User: The target is an EthD domain-containing protein from an Actinomycetes bacterium: MTVKVHIWLRRKEGISPEDFREYWVNTHAPISRDGYEHLKGYDIHLVTKVPRDAEAPYDGLAVLTWEDRDGFGADMQSEVAKQGTDDLANFTSASGLLFVEEIPVK

The starting design is an 85-residue minibinder: NKKIEKLKQSLLNYVLDNDEEFTAIYERVLKKRKFKNKEELLDYLADEFLDYVKENGYSFKIEEDEEKEAKEFLKFLVKLLFQVQ

Here is the predicted structure of the unmutated complex.
């Protein structure tokens, strides 16, 4: 059974949206992208527009995919997992992890 | 270490398979106590989770010489799965 997680992120106070993007893409994401032996997918979804009178619940969403729990568990036991989690404080003020089911309807 | 890696995998699977029970522990702890900082909370929750697993995880056993590493991994799992802010 695939393991897919969404990690929502809120931008750290005092950094610009562009600096948030640059750090995530160039510094943070490579930790997981290059370090997790079993990671099969990693997509970044940045909030680019919040419609007038709306407030976004987060500034970006990471979508990570493993083929099964064994690979997920092996990667979560790695030093990479600690490094990635600790790095969040450098560019986020809050984050959360959701386990999700992907249902392709088109 | 293969033995420790297998233990950590069992802990992860058990926490994920018993989410309601661990969520109840988390909520009870937060309702009944105040903590000075995040590390104190994580340490306390890790102890509570460890105690629960030792009493209820019949499919595997945590040996006394494994308890420190089990607790540290459970602390990591608390941080990962139960973000506190």
């Amino acid at each position: 059974m695939t393991v897919k997680v969404h990690i929502w992120l809120r931008r750290k106070e005092g950094i610009s949206p562009e600096d948030f993007r640059e750090y995530w893409v160039n510094t943070h994401a490579p930790i997981s992208r290059d370090g997790y032996e079993h990671l099969k997918g990693y997509d970044i979804h940045l909030v680019t527009k919040v419609p007038r009178d709306a407030e976004a619940p987060y500034d970006g969403l990471a979508v990570l995919t493993w083929e099964d729990r064994d690979g997920f568990g092996a990667d979560m036991q790695s030093e990479v997992a600690k490094q990635g989690t600790d790095d969040l404080a450098n560019f986020t003020s809050a984050s959360g992890l959701l386990f999700v089911e992907e249902i392709p309807v088109k | 270490n293969k033995k420790i890696e297998k233990l950590k995998q069992s802990l992860l699977n058990y926490v994920l398979d018993n989410d309601e029970e661990f969520t109840a522990i988390y909520e009870r702890v937060l309702k009944k106590r105040k903590f000075k900082n995040k590390e104190e909370l994580l340490d306390y929750l890790a102890d509570e989770f460890l105690d629960y697993v030792k009493e209820n995880g019949y499919s595997f056993k945590i040996e006394e010489d494994e308890e420190k590493e089990a607790k540290e991994f459970l602390k990591f799992l608390v941080k990962l799965l139960f973000q506190v802010q």

Where do they meet?

Advisor: The binder's first and fourth helices lie against a helical stretch of the target, from Arg69 to Ala89, and neighbouring strand residues such as Ser95, Leu97 and Phe99. The structures and the effect of each mutation are inferred from a prediction model, not measured.

User: How would you describe the impact on binding of arginine in place of the binder's Gln83?

Advisor: Negligible, the prediction says. Gln83, in the binder's tail, rests against the target's Ser95 and Gly96. Arginine keeps those contacts and reaches the target's Trp8 too, but the extra reach brings no clear benefit, so Gln83 stays.

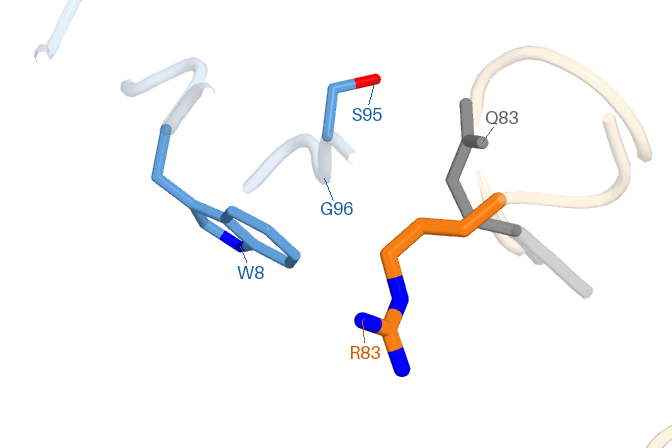
Arginine in place of Gln83 near the target's Trp8, Ser95 and Gly96, with the old side chain gray, the new one orange and target residues blue. Dashes in these pictures mark polar contacts in a single prediction; a bond that most other predictions lack is treated as absent in the text.

User: Does lysine in place of Glu5 make this a weaker binder?

Advisor: No, predicted binding is about the same. This first-helix residue hydrogen-bonds to the target's Gln77 through its backbone, which lysine does equally well. That may be why reversing the charge matters so little. Glu5 is kept.

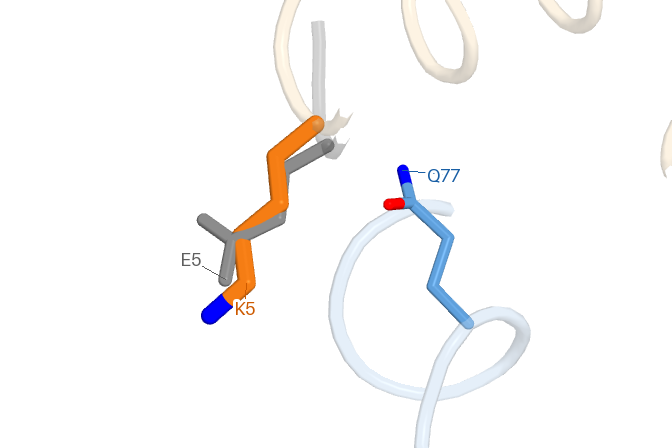
Lysine in place of Glu5, beside the target's Gln77.

User: Suppose the next step puts leucine in place of Lys8. What happens to binding?

Advisor: It is predicted to increase. Both side chains lie against the target's Gln77, while the binder's Leu80 loses touch with the target's Met76. Leucine may cover the glutamine's carbon chain without bringing a charge to the interface, and it also suits a helix. This becomes the working design, against which the next mutation is judged.

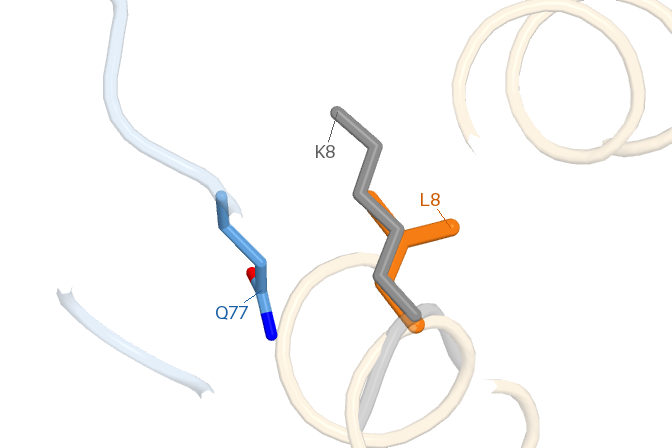
Leucine in place of Lys8, beside the target's Gln77.

User: What is the impact of valine in place of Gln85?

Advisor: Most likely negligible. The binder's terminal glutamine only grazes the target's Ser95, and valine makes no lasting contact. There seems to be little to lose here in the present design, which keeps Gln85.

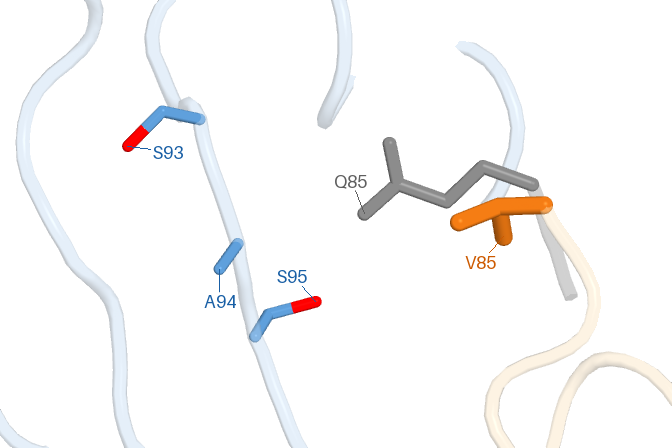
Valine in place of Gln85, with the target's Ser93, Ala94 and Ser95.

User: Does alanine in place of Leu8 weaken binding?

Advisor: Yes, it is predicted to be much weaker. Leucine leans on the target's Gln77, whereas with alanine the binder cannot be placed reliably at all. Lysine also made that contact, so the position appears to need more reach than a methyl group offers. Leu8 stays.

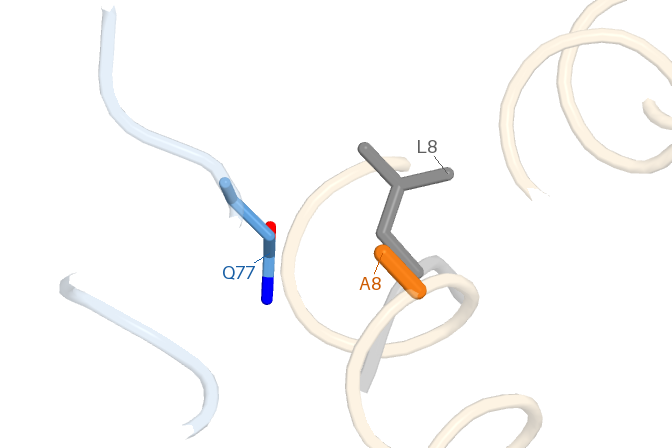
Alanine in place of Leu8, with the target's Gln77.

User: And what happens with tryptophan in place of Asp17?

Advisor: Expected binding decreases. Asp17, on the first helix, forms a salt bridge with the target's Arg69, which tryptophan merely brushes. The binder's Leu16 also comes away from Arg69, and its Leu81 from the target's Phe99. A bulky neutral ring seems a poor substitute for the charge pair, so Asp17 remains.

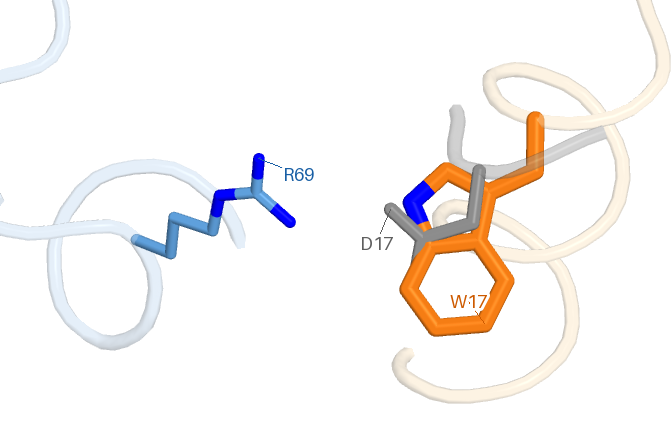
Tryptophan in place of Asp17, with the target's Arg69.

User: How would you describe the effect of alanine in place of Leu81?

Advisor: Minimal, by the prediction. Leu81, on the fourth helix, sits against the target's Phe99. Alanine gives that up and just skims the target's Leu97, while the binder's Phe73 picks up the target's Met76. The Phe99 contact looks dispensable, or is perhaps compensated. The working design keeps Leu81.

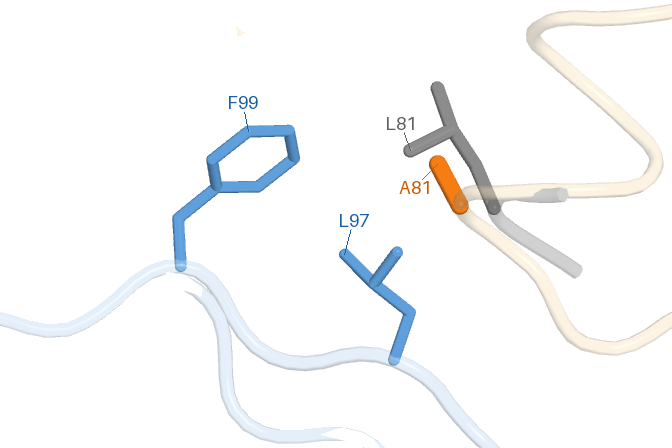
Alanine in place of Leu81, with the target's Leu97 and Phe99.

User: Is the binder weaker with arginine in place of Glu5?

Advisor: No, computed binding is essentially unchanged. The backbone hydrogen bond to the target's Gln77 persists, as it does with lysine. Side-chain charge seems unimportant here, and Glu5 stays.

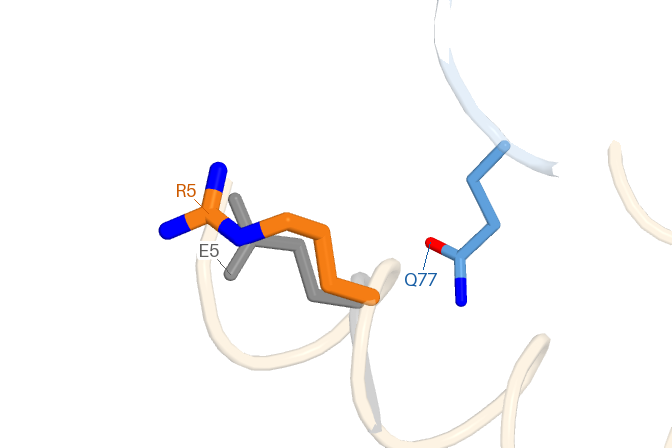
Arginine in place of Glu5, beside the target's Gln77.

User: Say alanine goes in place of Leu12. What does binding do?

Advisor: It falls sharply in the prediction. Leu12 presses from the first helix onto the target's Phe72, and with alanine no dependable binding arrangement emerges. Shortening the side chain probably leaves a gap in a central hydrophobic contact. Leu12 is retained.

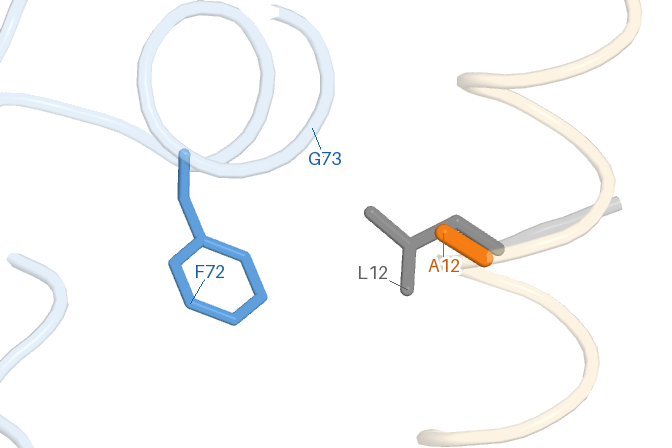
Alanine in place of Leu12, with the target's Phe72 and Gly73.

User: What impact does arginine in place of Leu81 have?

Advisor: Little or none is expected. Arginine trades leucine's contact with the target's Phe99 for a hydrogen bond to the backbone of the target's Leu97. With small, hydrophobic and charged residues faring alike, this position looks tolerant. Leu81 stays.

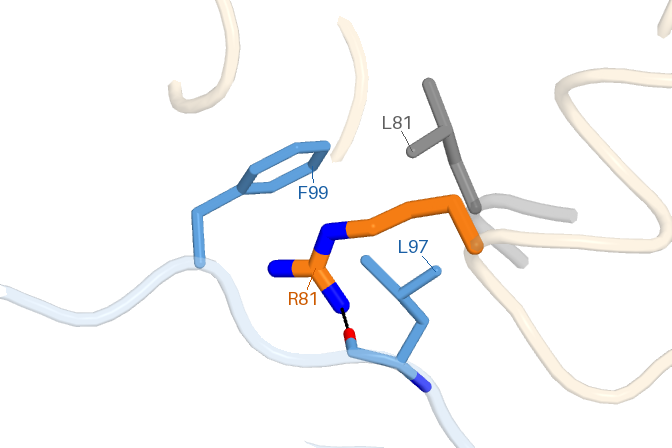
Arginine in place of Leu81, with the target's Leu97 and Phe99.

User: Does methionine in place of Leu41 make it a weaker binder?

Advisor: No, a much stronger one is predicted. Position 41 is on the binder's third helix, and neither residue has a sustained contact with the target, so the contacts don't explain the gain. Flexible methionine might adjust the binder's internal packing, but that is conjecture. Met41 joins Leu8 in the working design.

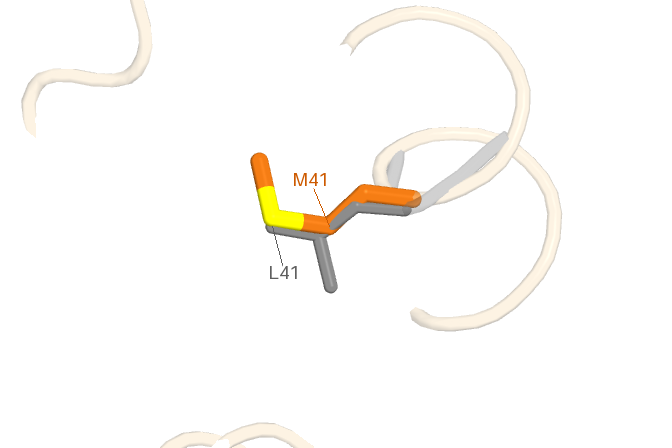
Methionine in place of Leu41, with no target residue near enough to show.

User: If this step puts glutamate in place of Asp17, what happens to binding?

Advisor: Predicted binding drops. The salt bridge to the target's Arg69 survives, and the binder's Phe73 gains the target's Met76, but the binder's Leu16 loses Arg69, as it does with tryptophan at 17. Charge alone is apparently not enough: the shorter aspartate may hold the arginine where Leu16 can meet it. Asp17 stays.

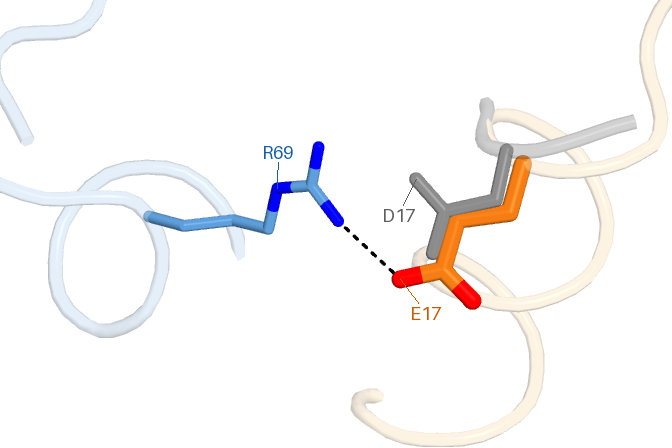
Glutamate in place of Asp17, with the target's Arg69.

User: How would you describe the impact of alanine in place of Phe73?

Advisor: Strongly negative, most likely. The binder's Phe73 extends from the fourth helix onto the target's Gln77, and without the ring the modelled complex becomes uncertain. That broad surface may support both the interface and the binder's own helix packing. Phe73 is kept.

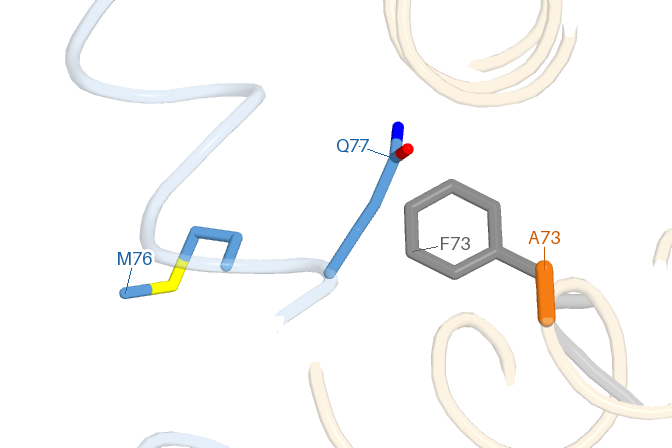
Alanine in place of Phe73, with the target's Met76 and Gln77.

User: Does arginine in place of Leu12 weaken the binder's hold?

Advisor: Yes, greatly, according to the prediction. Where leucine meets the target's Phe72, arginine yields no trustworthy docked structure. It has the length that alanine lacks, but presumably forces a charge into a greasy patch. Both outcomes suggest a need for hydrophobic bulk, and Leu12 remains.

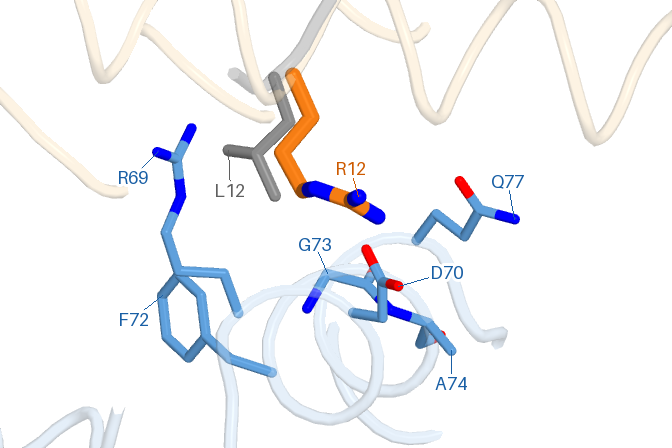
Arginine in place of Leu12, with target residues including Arg69, Phe72, Gly73 and Gln77.

User: What happens to binding with serine in place of Lys79?

Advisor: It is expected to decrease steeply. From the fourth helix, Lys79 lies along the target's Thr85 and forms a salt bridge with the target's Asp86. Short, neutral serine loses the bridge and scarcely reaches Thr85. The binder's Gln85 also loses a hydrogen bond it now makes to the target's Ser95. Length and charge may both matter, so Lys79 stays.

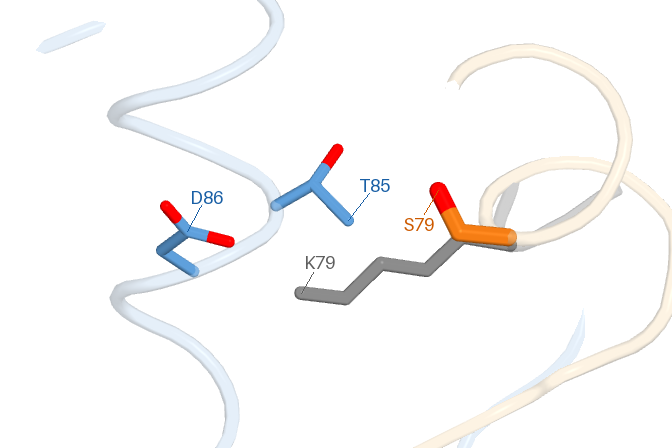
Serine in place of Lys79, with the target's Thr85 and Asp86.

User: What is the effect of glutamate in place of Gln85?

Advisor: Very unfavorable, in the prediction. In the current working design, the binder's Gln85 hydrogen-bonds to the target's Thr92 and Ser95, while glutamate only skirts the target's Ser93, Ala94 and Ser95. It cannot donate hydrogen bonds as the amide can, and it adds negative charge. Valine was tolerated before these bonds appeared, so either the charge or the changed setting could be responsible. Gln85 is kept.

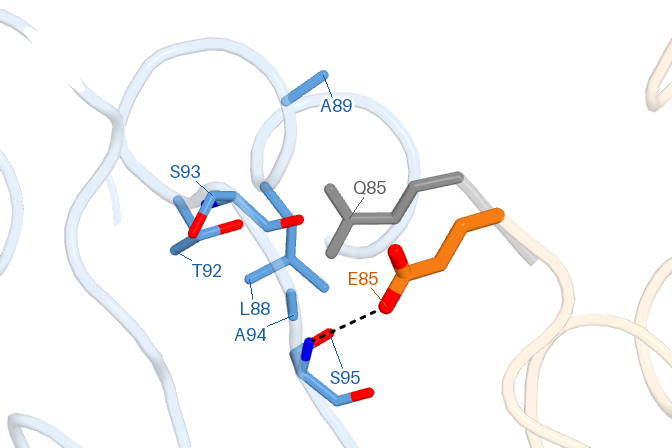
Glutamate in place of Gln85, with target residues including Thr92, Ser93, Ala94 and Ser95.

User: Is binding weaker with lysine in place of Phe73?

Advisor: Yes, far weaker binding is predicted. The ring that rests on the target's Gln77 is gone, and, as with alanine, the binder finds no convincing position. A long, charged chain seems unable to stand in for a flat, nonpolar ring. Phe73 stays.

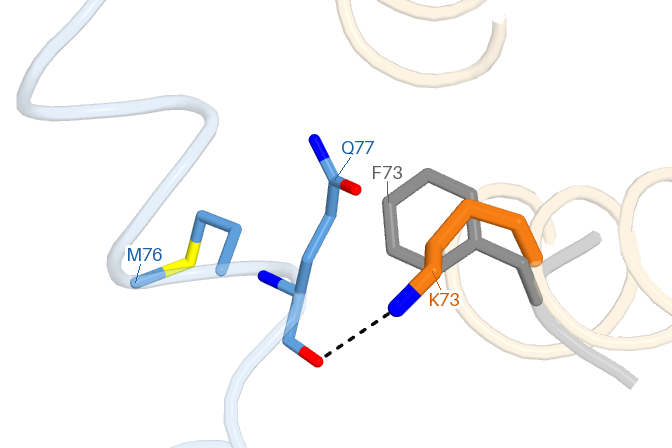
Lysine in place of Phe73, with the target's Met76 and Gln77.

User: Suppose phenylalanine goes in place of Leu80. What happens?

Advisor: Predicted binding increases greatly. Leu80, on the fourth helix, touches only the target's Leu97, whereas phenylalanine spans the target's Phe72, Met76 and Leu97. The binder's Phe73 also gains Met76 and its Gln83 gains Leu97, although its Gln85 loses the hydrogen bond to Ser95. The larger ring probably fills the hydrophobic space between the target's helix and strand more fully. Phe80 enters the working design.

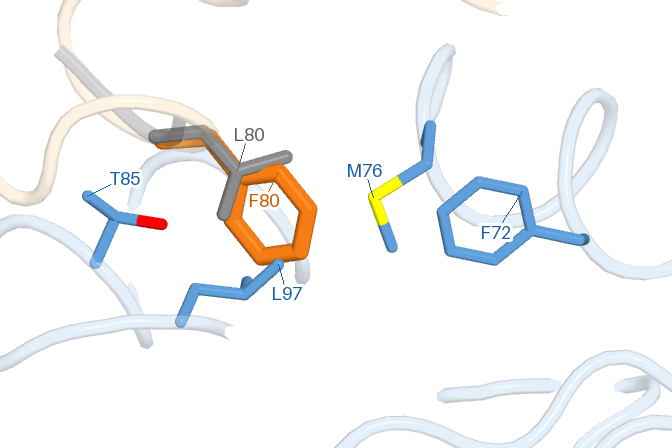
Phenylalanine in place of Leu80, with the target's Phe72, Met76, Thr85 and Leu97.

User: How would you describe the impact of valine in place of Ile62?

Advisor: Negligible, most likely. Neither side chain in this binder loop keeps any hold on the target, and the two differ by just a methylene group. Ile62 stays.

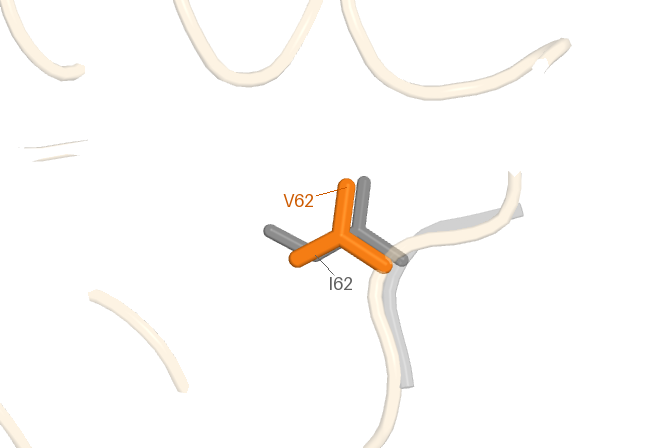
Valine in place of Ile62, with no target residue close enough to show.

User: Which design comes out best overall?

Advisor: The one with leucine in place of Lys8, methionine in place of Leu41 and phenylalanine in place of Leu80. Its interface is modelled with confidence, and it is predicted to bind far better than the starting design.

Its sequence is: NKKIEKLLQSLLNYVLDNDEEFTAIYERVLKKRKFKNKEEMLDYLADEFLDYVKENGYSFKIEEDEEKEAKEFLKFLVKFLFQVQ

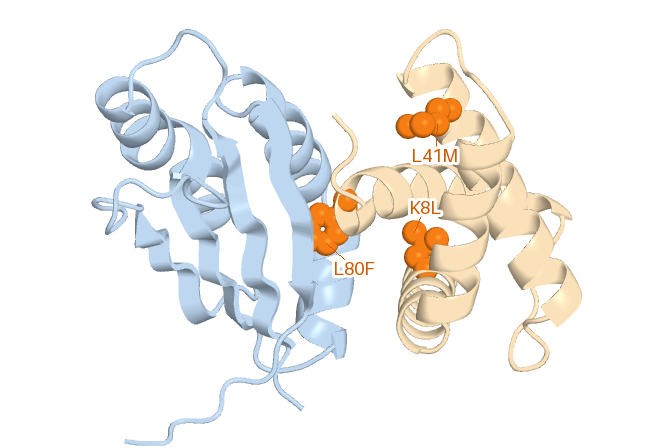
The whole final complex, with the target pale blue, the binder pale orange and the side chains that differ from the start as orange spheres.

User: So what does this target want from a binder?

Advisor: The predictions favor generous hydrophobic coverage of the target's Phe72, Met76 and Leu97, and of neighbouring Gln77. On the binder, that means leucine at 8 and 12 and phenylalanine at 73 and 80. Leu16 and Phe76 add packing in the model, though neither is varied.

Around that core, they favor a short acid, Asp17, facing the target's Arg69, and a long base, Lys79, facing the target's Asp86. Away from the interface, methionine is preferred to leucine at binder position 41, for reasons that remain unclear. Binder positions 5, 62, 81 and 83 tolerate the substitutions tried.

The predictions argue against shrinking the binder's side chains at 8, 12, 73 or 79, putting a positive charge at 12 or 73, enlarging Asp17, or ending the chain with glutamate at 85.